Target, a type III toxin-antitoxin system toxin of the ToxN/AbiQ family from Eubacteriales: MSKNRIGFYTIDTDYCDYLRKFDSKVPYTMDSKQTRPFIGILLTVNENTYYAPLSSPKPKHLKMKNQIDFIKINSGKWGAINLNNMIPVHHSLATKVDPNHLQRTYNIQAYGNLLQNQLTWCNLNKSLIISKAEKLYYSVINNKCKIAQRCCDFSLLEQKCQEYSIQLSQTQQPILPNQIPPVPTNGFTQGI

Starting binder, a 64-residue minibinder: MTEEEDRIWDRGFDAMMFGNREAFKRLVRKLPPDLRRESLEFLKVLAKAYMPSFVKIIEDLLKE

Folding the sequences together gives this model.
Amino acid sequence: MSKNRIGFYTIDTDYCDYLRKFDSKVPYTMDSKQTRPFIGILLTVNENTYYAPLSSPKPKHLKMKNQIDFIKINSGKWGAINLNNMIPVHHSLATKVDPNHLQRTYNIQAYGNLLQNQLTWCNLNKSLIISKAEKLYYSVINNKCKIAQRCCDFSLLEQKCQEYSIQLSQTQQPILPNQIPPVPTNGFTQGI
Amino acid sequence: MTEEEDRIWDRGFDAMMFGNREAFKRLVRKLPPDLRRESLEFLKVLAKAYMPSFVKIIEDLLKE
Repeated sequence: MSKNRIGFYTIDTDYCDYLRKFDSKVPYTMDSKQTRPFIGILLTVNENTYYAPLSSPKPKHLKMKNQIDFIKINSGKWGAINLNNMIPVHHSLATKVDPNHLQRTYNIQAYGNLLQNQLTWCNLNKSLIISKAEKLYYSVINNKCKIAQRCCDFSLLEQKCQEYSIQLSQTQQPILPNQIPPVPTNGFTQGI
Repeated sequence: MTEEEDRIWDRGFDAMMFGNREAFKRLVRKLPPDLRRESLEFLKVLAKAYMPSFVKIIEDLLKE
């Protein structure tokens, strides 16, 4: 069981595009091909590590009841974790977001402050978040809940994650278009 | 909320958190009136905590 702190990440855009070919529930902002921030690592199953997208705060989050596939952050005041859309990601495709850097960056200080509060809340509630991710994972894998229809196909995506990793290993030298995910600056119009 | 409205809201939220006043106004005005009012009331709470300079902007938009 992982004992690491929960963090926020951006996920390699090409990888998310690859997964979305097989499952339309893989999250993605169509305007810019940038991924939304994810919270990770939530669980590791057979070397598959999971990350879930963070939803921006919305009025509906104040009214929603707790569910197996969804976690409100600070009672919904600071958004939510969409466990239903969590995906397996090899660690080399995830880039950690540093809220301290954002807090010091003049034009995005407010975003950094909110992310730090969200991150602090998530780490204080780590056991709950991980437990719900685990419950959801096994419910979906075992086809034991109606919510599985709202969730990513974890088994299929794990297969595709392994296939993607094999393709990278076999072609490492000629792969030129692997890009470092963009640092969020004025780029919030692109991914959140 | 439709998927398009949800995307507009996400971008409007981001515009506020990055301090982009004109993008924020433009994006929020795209929302239907009932959703716009609900969204602005919600965002005012966040603005008081994180973006105090947007409180007046939000209050003015609520009067439209």

The site on the target centers on Ser56, Pro57, Lys58 and Pro59, with positive charges from Arg36, Lys58, Lys60 and Lys63. Alongside it, Ile108, Ala110, Tyr111 and Leu114 form a largely hydrophobic patch bordered by Asn113 and Asn117. The binder meets this surface with its first and third helices. All structures and binding effects here are computed, and none is measured.

The first design combines Trp9Leu, Phe18His, Leu46Asp and Tyr50Trp, and is predicted to bind worse than the start. It yields no reliable docked arrangement, so only the old contacts can be read. The binder's Trp9 and Leu46 rest on target Pro57, Phe18 touches Ile108, and Tyr50 hydrogen bonds to Asn117. A charged aspartate against proline is a plausible liability, but no single substitution can be blamed. The start remains the current lead.

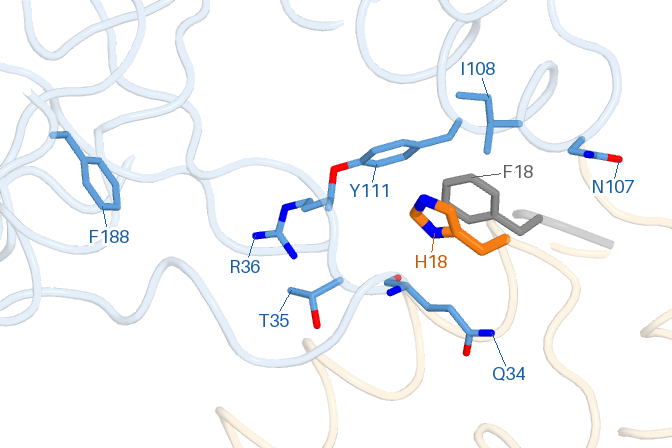
Phe18His near target Asn107, Ile108 and Tyr111, with the old side chain gray, the new one orange and the target's residues blue. Here and below, any dashes link polar atoms that lie close in one sampled model; the text counts only contacts that most of the models share.

Asp6Leu, in the first helix, is predicted to destabilize the complex. The binder's aspartate forms a salt bridge with target Lys58. Leucine still lies against that lysine but cannot pair with its charge, which probably accounts for the loss.

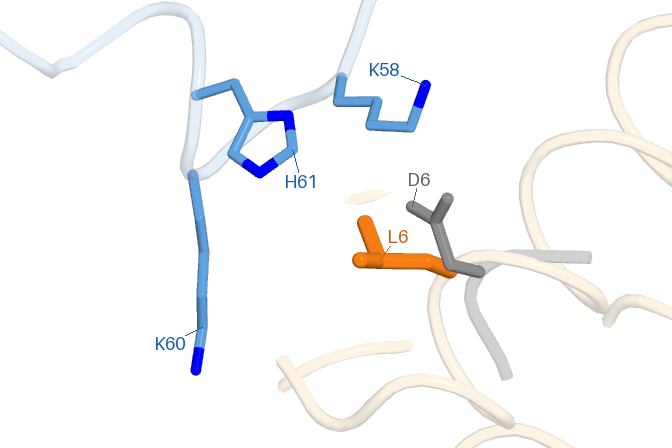
Asp6Leu beside target Lys58, Lys60 and His61.

With Phe18Leu, the binder is predicted to bind better. This first-helix side chain trades contact with target Ile108 for contact with Tyr111. Leucine keeps the position hydrophobic and may settle more easily against the tyrosine ring in this setting. The design becomes the current lead.

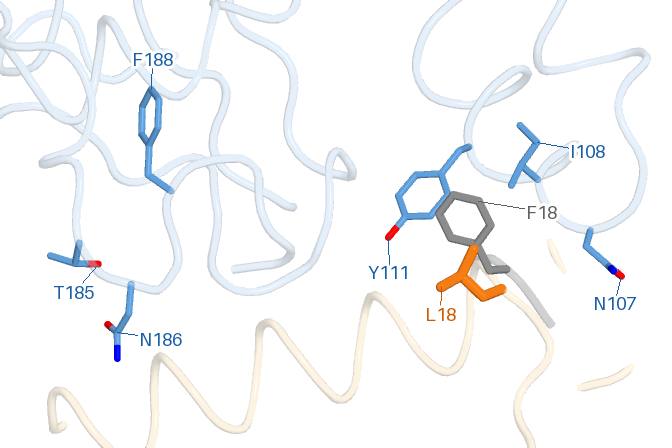
Phe18Leu with target Asn107, Ile108 and Tyr111.

Tyr50Ile, in the third helix, is predicted to bind worse than the current lead. The new residue stays against target Asn113 and Leu114 and makes a backbone hydrogen bond to Asn113, but the hydrogen bond to Asn117 is gone. Elsewhere, binder Phe13 gains contact with Tyr111, while Asp6 loses a salt bridge to Lys60 and Asp10 a hydrogen bond to Ser56. Tyrosine's reach and polar tip seem to suit this asparagine-lined edge.

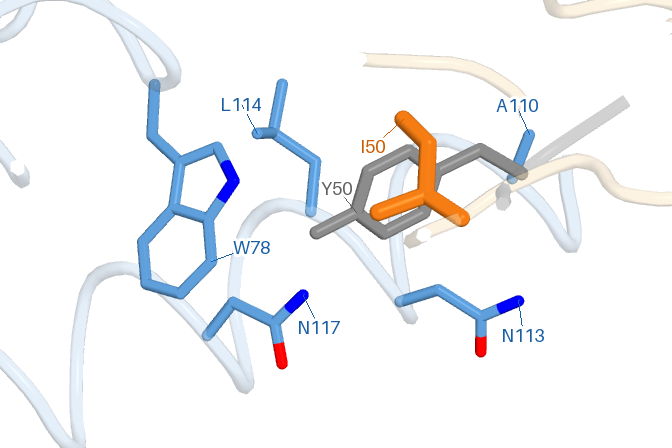
Tyr50Ile among target Trp78, Asn113, Leu114 and Asn117.

Together, Trp9His, Met17Ile, Leu18Phe and Phe42Ile are predicted to destabilize the complex greatly. Binder His9 keeps the hydrogen bond to the backbone of target Pro57, but rests only against Lys58. Ile17 retains Tyr111 while losing Ala110 and Leu114, and Phe18 leaves Tyr111 to graze Gln34. Ile42 keeps the same partners as the phenylalanine. Thinner hydrophobic coverage is a likely cause, though it cannot be pinned on one substitution.

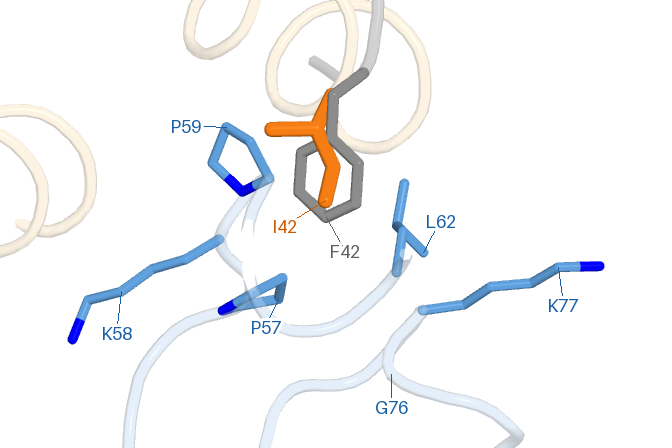
Phe42Ile against target Pro57, Lys58, Pro59 and Leu62.

Predicted binding is worse with Phe13Leu. The binder's ring, in the first helix, lies against target Ser56 and Pro57, which leucine only brushes. Tyr50 picks up a hydrogen bond to Trp78, and Asp6 loses its salt bridge to Lys60. Aromatic faces often stack well on proline, and the smaller side chain probably leaves this spot underfilled.

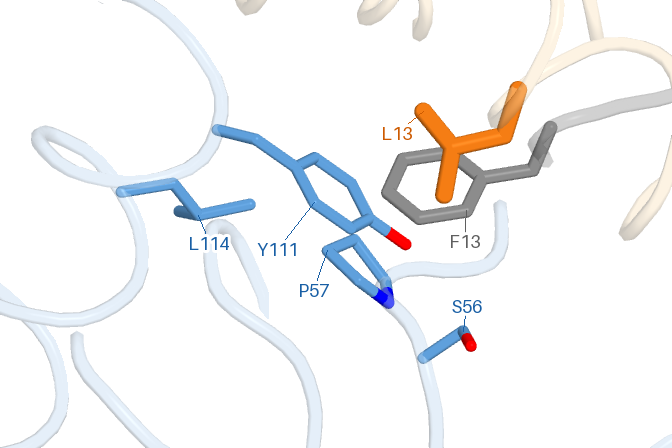
Phe13Leu facing target Ser56, Pro57, Tyr111 and Leu114.

Met17Arg is predicted to destabilize the complex. Methionine spans target Ala110, Tyr111 and Leu114, whereas arginine keeps only Tyr111 of these and reaches Pro37. The binder also moves on the target, so that Trp9 loses Pro59 and Tyr50 gains a backbone-to-backbone hydrogen bond with Tyr111. A flexible, uncharged side chain appears to cover this hydrophobic patch better.

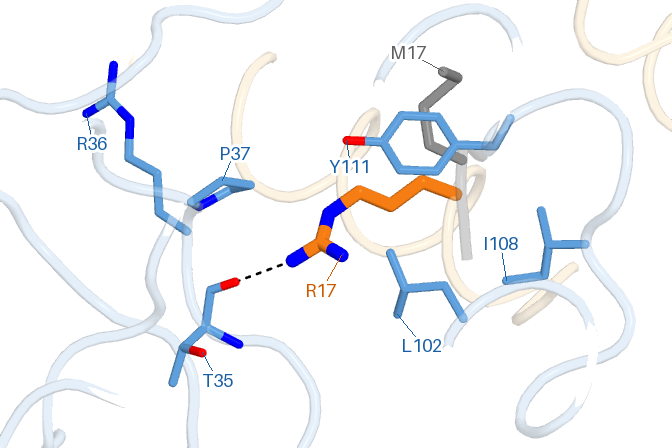
Met17Arg near target Pro37, Ile108 and Tyr111, with the old binder overlaid on the new pose.

The design carrying Asp14Ser is predicted to bind far worse. In the current lead, this first-helix aspartate hydrogen bonds to target Thr35 and Tyr111. Serine gives up both and bonds to Arg36 instead. The likely explanation is that a short, neutral hydroxyl replaces neither the carboxylate's bridging role nor its negative charge near the arginine.

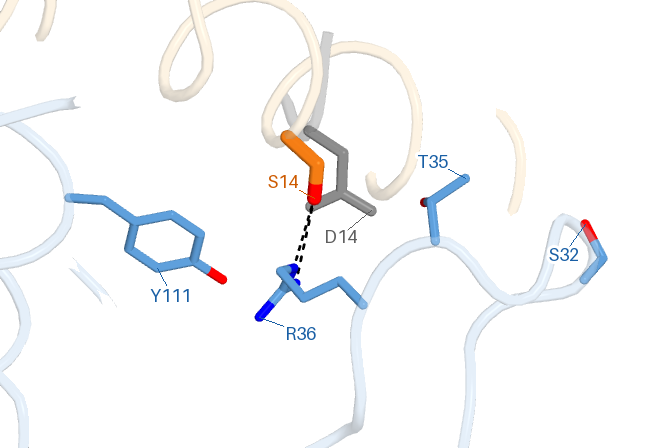
Asp14Ser with target Thr35, Arg36 and Tyr111.

Leu18Thr makes predicted binding worse. Threonine still touches target Tyr111, and the binder even adds a hydrogen bond from Tyr50 to Trp78 and a contact from Met51 to Ala110. The contacts therefore don't explain the result, though threonine offers less nonpolar surface and is less favorable in a helix.

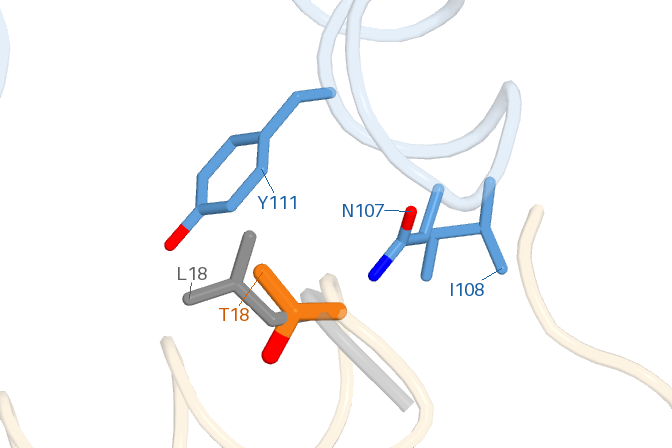
Leu18Thr next to target Asn107, Ile108 and Tyr111.

Asp6Leu, now on the Leu18 background, is again predicted to destabilize the complex. Here the binder's aspartate pairs with both Lys58 and Lys60 of the target, and leucine keeps only nonpolar contact with Lys58. A new hydrogen bond from Tyr50 to Trp78 does not make up the difference. The repeat supports a role for the charge.

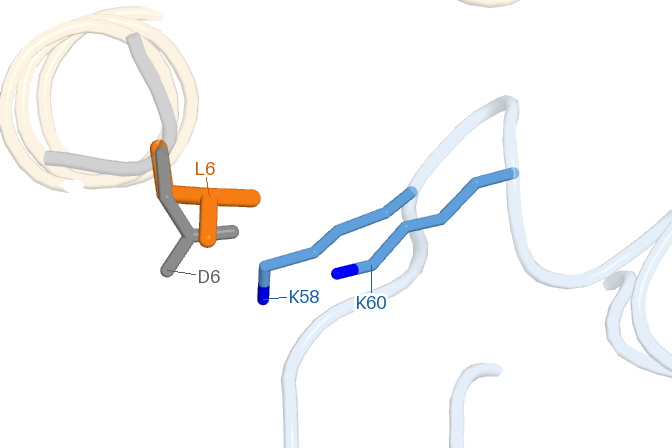
Asp6Leu alongside target Lys58 and Lys60.

Glu38Ser, in the third helix, is predicted to bind worse. Glutamate runs along target Pro59 and ends in a salt bridge with Lys63. Serine hardly reaches the proline and loses the lysine, so both length and charge probably matter.

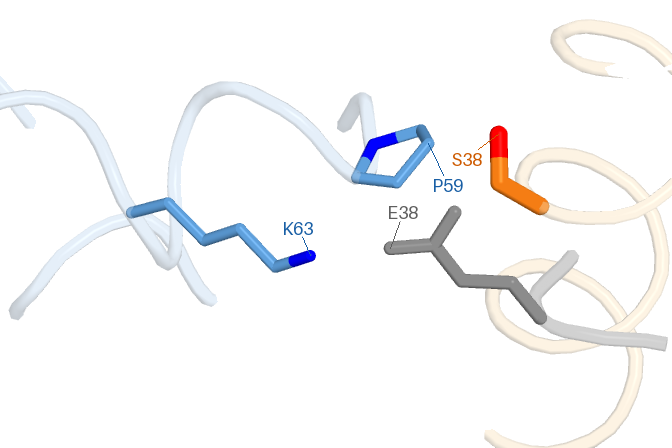
Glu38Ser opposite target Pro59 and Lys63.

Trp9Gln is predicted to stabilize the complex. The binder's tryptophan covers target Pro57, Lys58 and Pro59 and hydrogen bonds to the Pro57 backbone. Glutamine touches only Lys58, and Asp10 also loses its hydrogen bond to Ser56. These losses don't explain the gain, although a smaller polar residue might fit more comfortably beside the lysine. The current lead now carries Gln9 and Leu18.

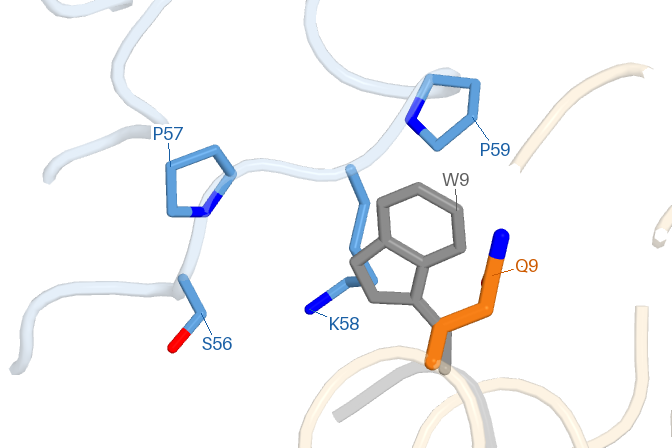
Trp9Gln by target Ser56, Pro57, Lys58 and Pro59.

The combination of Phe13Tyr, Leu18Phe, Ser39Tyr and Ala49Glu is predicted to bind better. Binder Tyr13 keeps target Ser56, Pro57 and Leu114 and adds Tyr111. Phe18 touches both Ile108 and Tyr111, where leucine in the Gln9 design meets only Ile108. Tyr39 rests on Pro59, which serine only skims, and position 49 has no lasting target contact before or after.

Elsewhere, binder Asp10 regains its hydrogen bond to Ser56 and settles against Arg36, while Leu46 reaches Leu114. Broader aromatic coverage plausibly helps, but the credit belongs to the set. All four substitutions enter the current lead, returning position 18 to its starting residue.

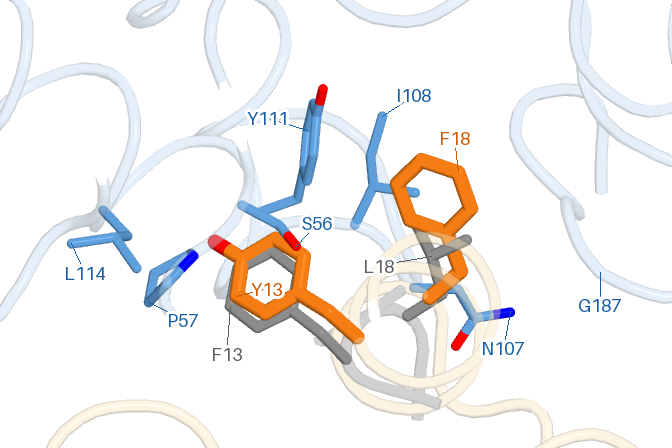
Phe13Tyr and Leu18Phe with target Ser56, Pro57, Ile108, Tyr111 and Leu114.

A design with Arg7Lys, Tyr13Met, Met17Arg and Phe18Ile is predicted to bind far worse. Binder Lys7 fails to hold arginine's contacts with target Tyr28 and Met30. Met13 keeps only Ser56, Arg17 keeps only Tyr111, and Ile18 leaves Ile108 and Tyr111 for glancing contact with Gln34 and Gln190.

The binder repositions, and Asp10 loses its Ser56 hydrogen bond and its packing against Arg36. Asp6 stops resting on Lys58, which Asp10 now touches, and Tyr50 gains Trp78 and Ala110. Uncovering the hydrophobic patch probably contributes, in line with Met17Arg alone.

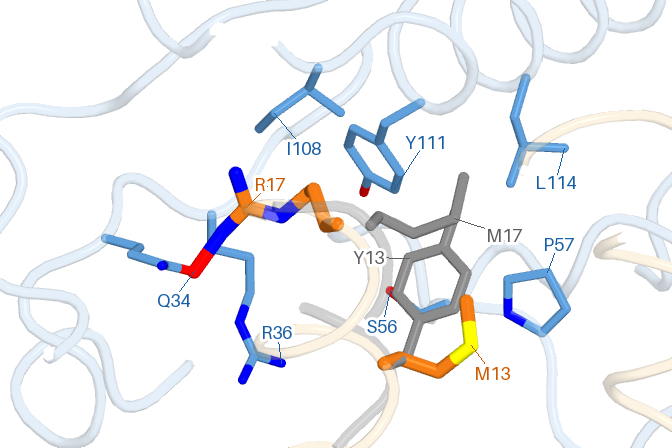
Met17Arg and Tyr13Met around target Ser56, Pro57, Tyr111 and Leu114.

Asp6Arg is predicted to destabilize the complex. Arginine still lies along target Lys58, but the salt bridges to Lys58 and Lys60 vanish, and a positive charge now faces the lysines. As with leucine, keeping contact seems insufficient without the acid.

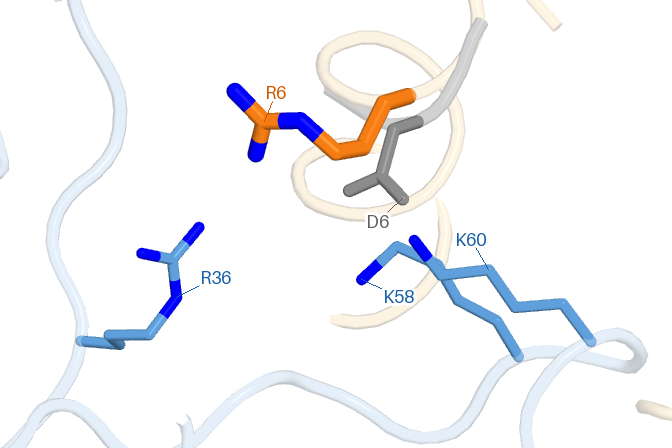
Asp6Arg near target Arg36, Lys58 and Lys60.

Predicted binding is far worse with Arg7Thr, Arg11Ile, Asp14Glu and Tyr50Val. Binder Thr7 and Ile11 both keep target Met30, but lose Tyr28 and Asp31, respectively. Glu14 gives up the salt bridge that aspartate makes to Arg36 in the current lead and only grazes Tyr111. Val50 loses Asn113, Leu114 and Asn117, and just brushes Ala110.

The binder sits differently, and packing is lost between Asp10 and Arg36, Tyr13 and Tyr111, and Leu46 and Pro57. Position 14 may need aspartate's length as well as its charge, but this design does not isolate that.

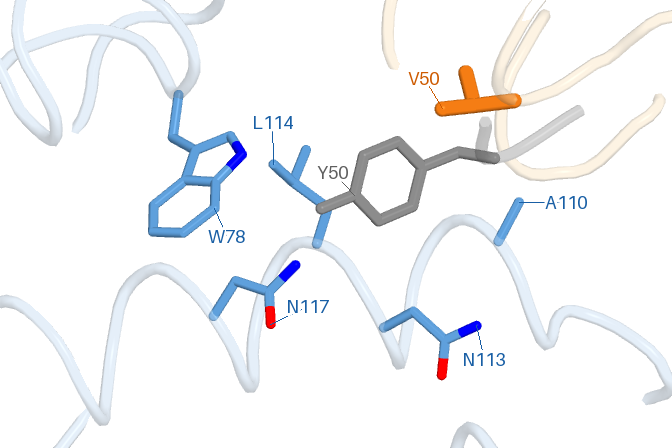
Tyr50Val amid target Ala110, Asn113, Leu114 and Asn117.

Arg7Met, Asn20Val, Tyr39Leu and Phe42Asn together are predicted to destabilize the complex severely. No trustworthy placement of the binder emerges, so the new contacts are unknown. In the current lead, Arg7 lies against target Tyr28 and Met30, Tyr39 against Pro59, and Phe42 across Pro57, Lys58, Pro59 and Leu62, while Asn20, in a loop, has no persistent target contact. Replacing the central phenylalanine with a small polar residue is a reasonable but unproven suspect.

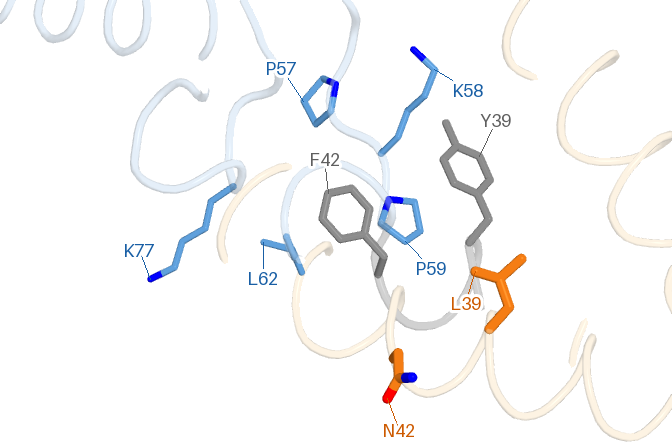
Phe42Asn and Tyr39Leu by target Pro57, Lys58, Pro59 and Leu62, with the variant overlaid on the earlier design's pose.

The best design overall differs from the start by Trp9Gln, Phe13Tyr, Ser39Tyr and Ala49Glu. It is predicted to bind far better than the start, with a confidently modelled interface.

Its sequence is: MTEEEDRIQDRGYDAMMFGNREAFKRLVRKLPPDLRREYLEFLKVLAKEYMPSFVKIIEDLLKE

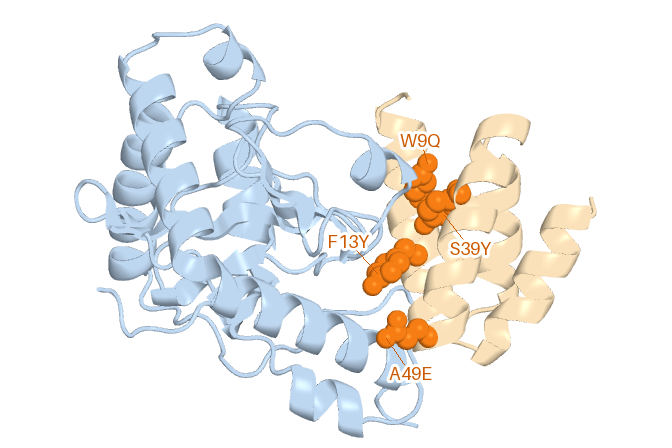
The whole final complex, with the target pale blue, the binder pale orange and the side chains that differ from the start as orange spheres.

For this target, the predictions favor acids facing the basic residues: binder Asp6 at Lys58 and Lys60, Asp14 near Arg36, and Glu38 at Lys63. Asp10 also pairs with Arg36 and Lys58, though it is never substituted.

They also favor broad hydrophobic coverage, with an aromatic at binder position 13 over target Ser56 and Pro57, methionine at 17 across Ala110, Tyr111 and Leu114, and tyrosine at 50 reaching Asn117. Position 18 takes leucine or phenylalanine depending on its surroundings, and glutamine is preferred to tryptophan at 9. Binder Tyr39, Phe42 and Leu46 cover the target's prolines, and Arg7 and Arg11 lie against Met30, but these are changed only in groups, so their individual requirements are less certain.

The predictions argue against neutralizing or reversing the acids at binder positions 6, 14 and 38, putting arginine at 17, or shrinking to leucine at 13, threonine at 18 or isoleucine at 50.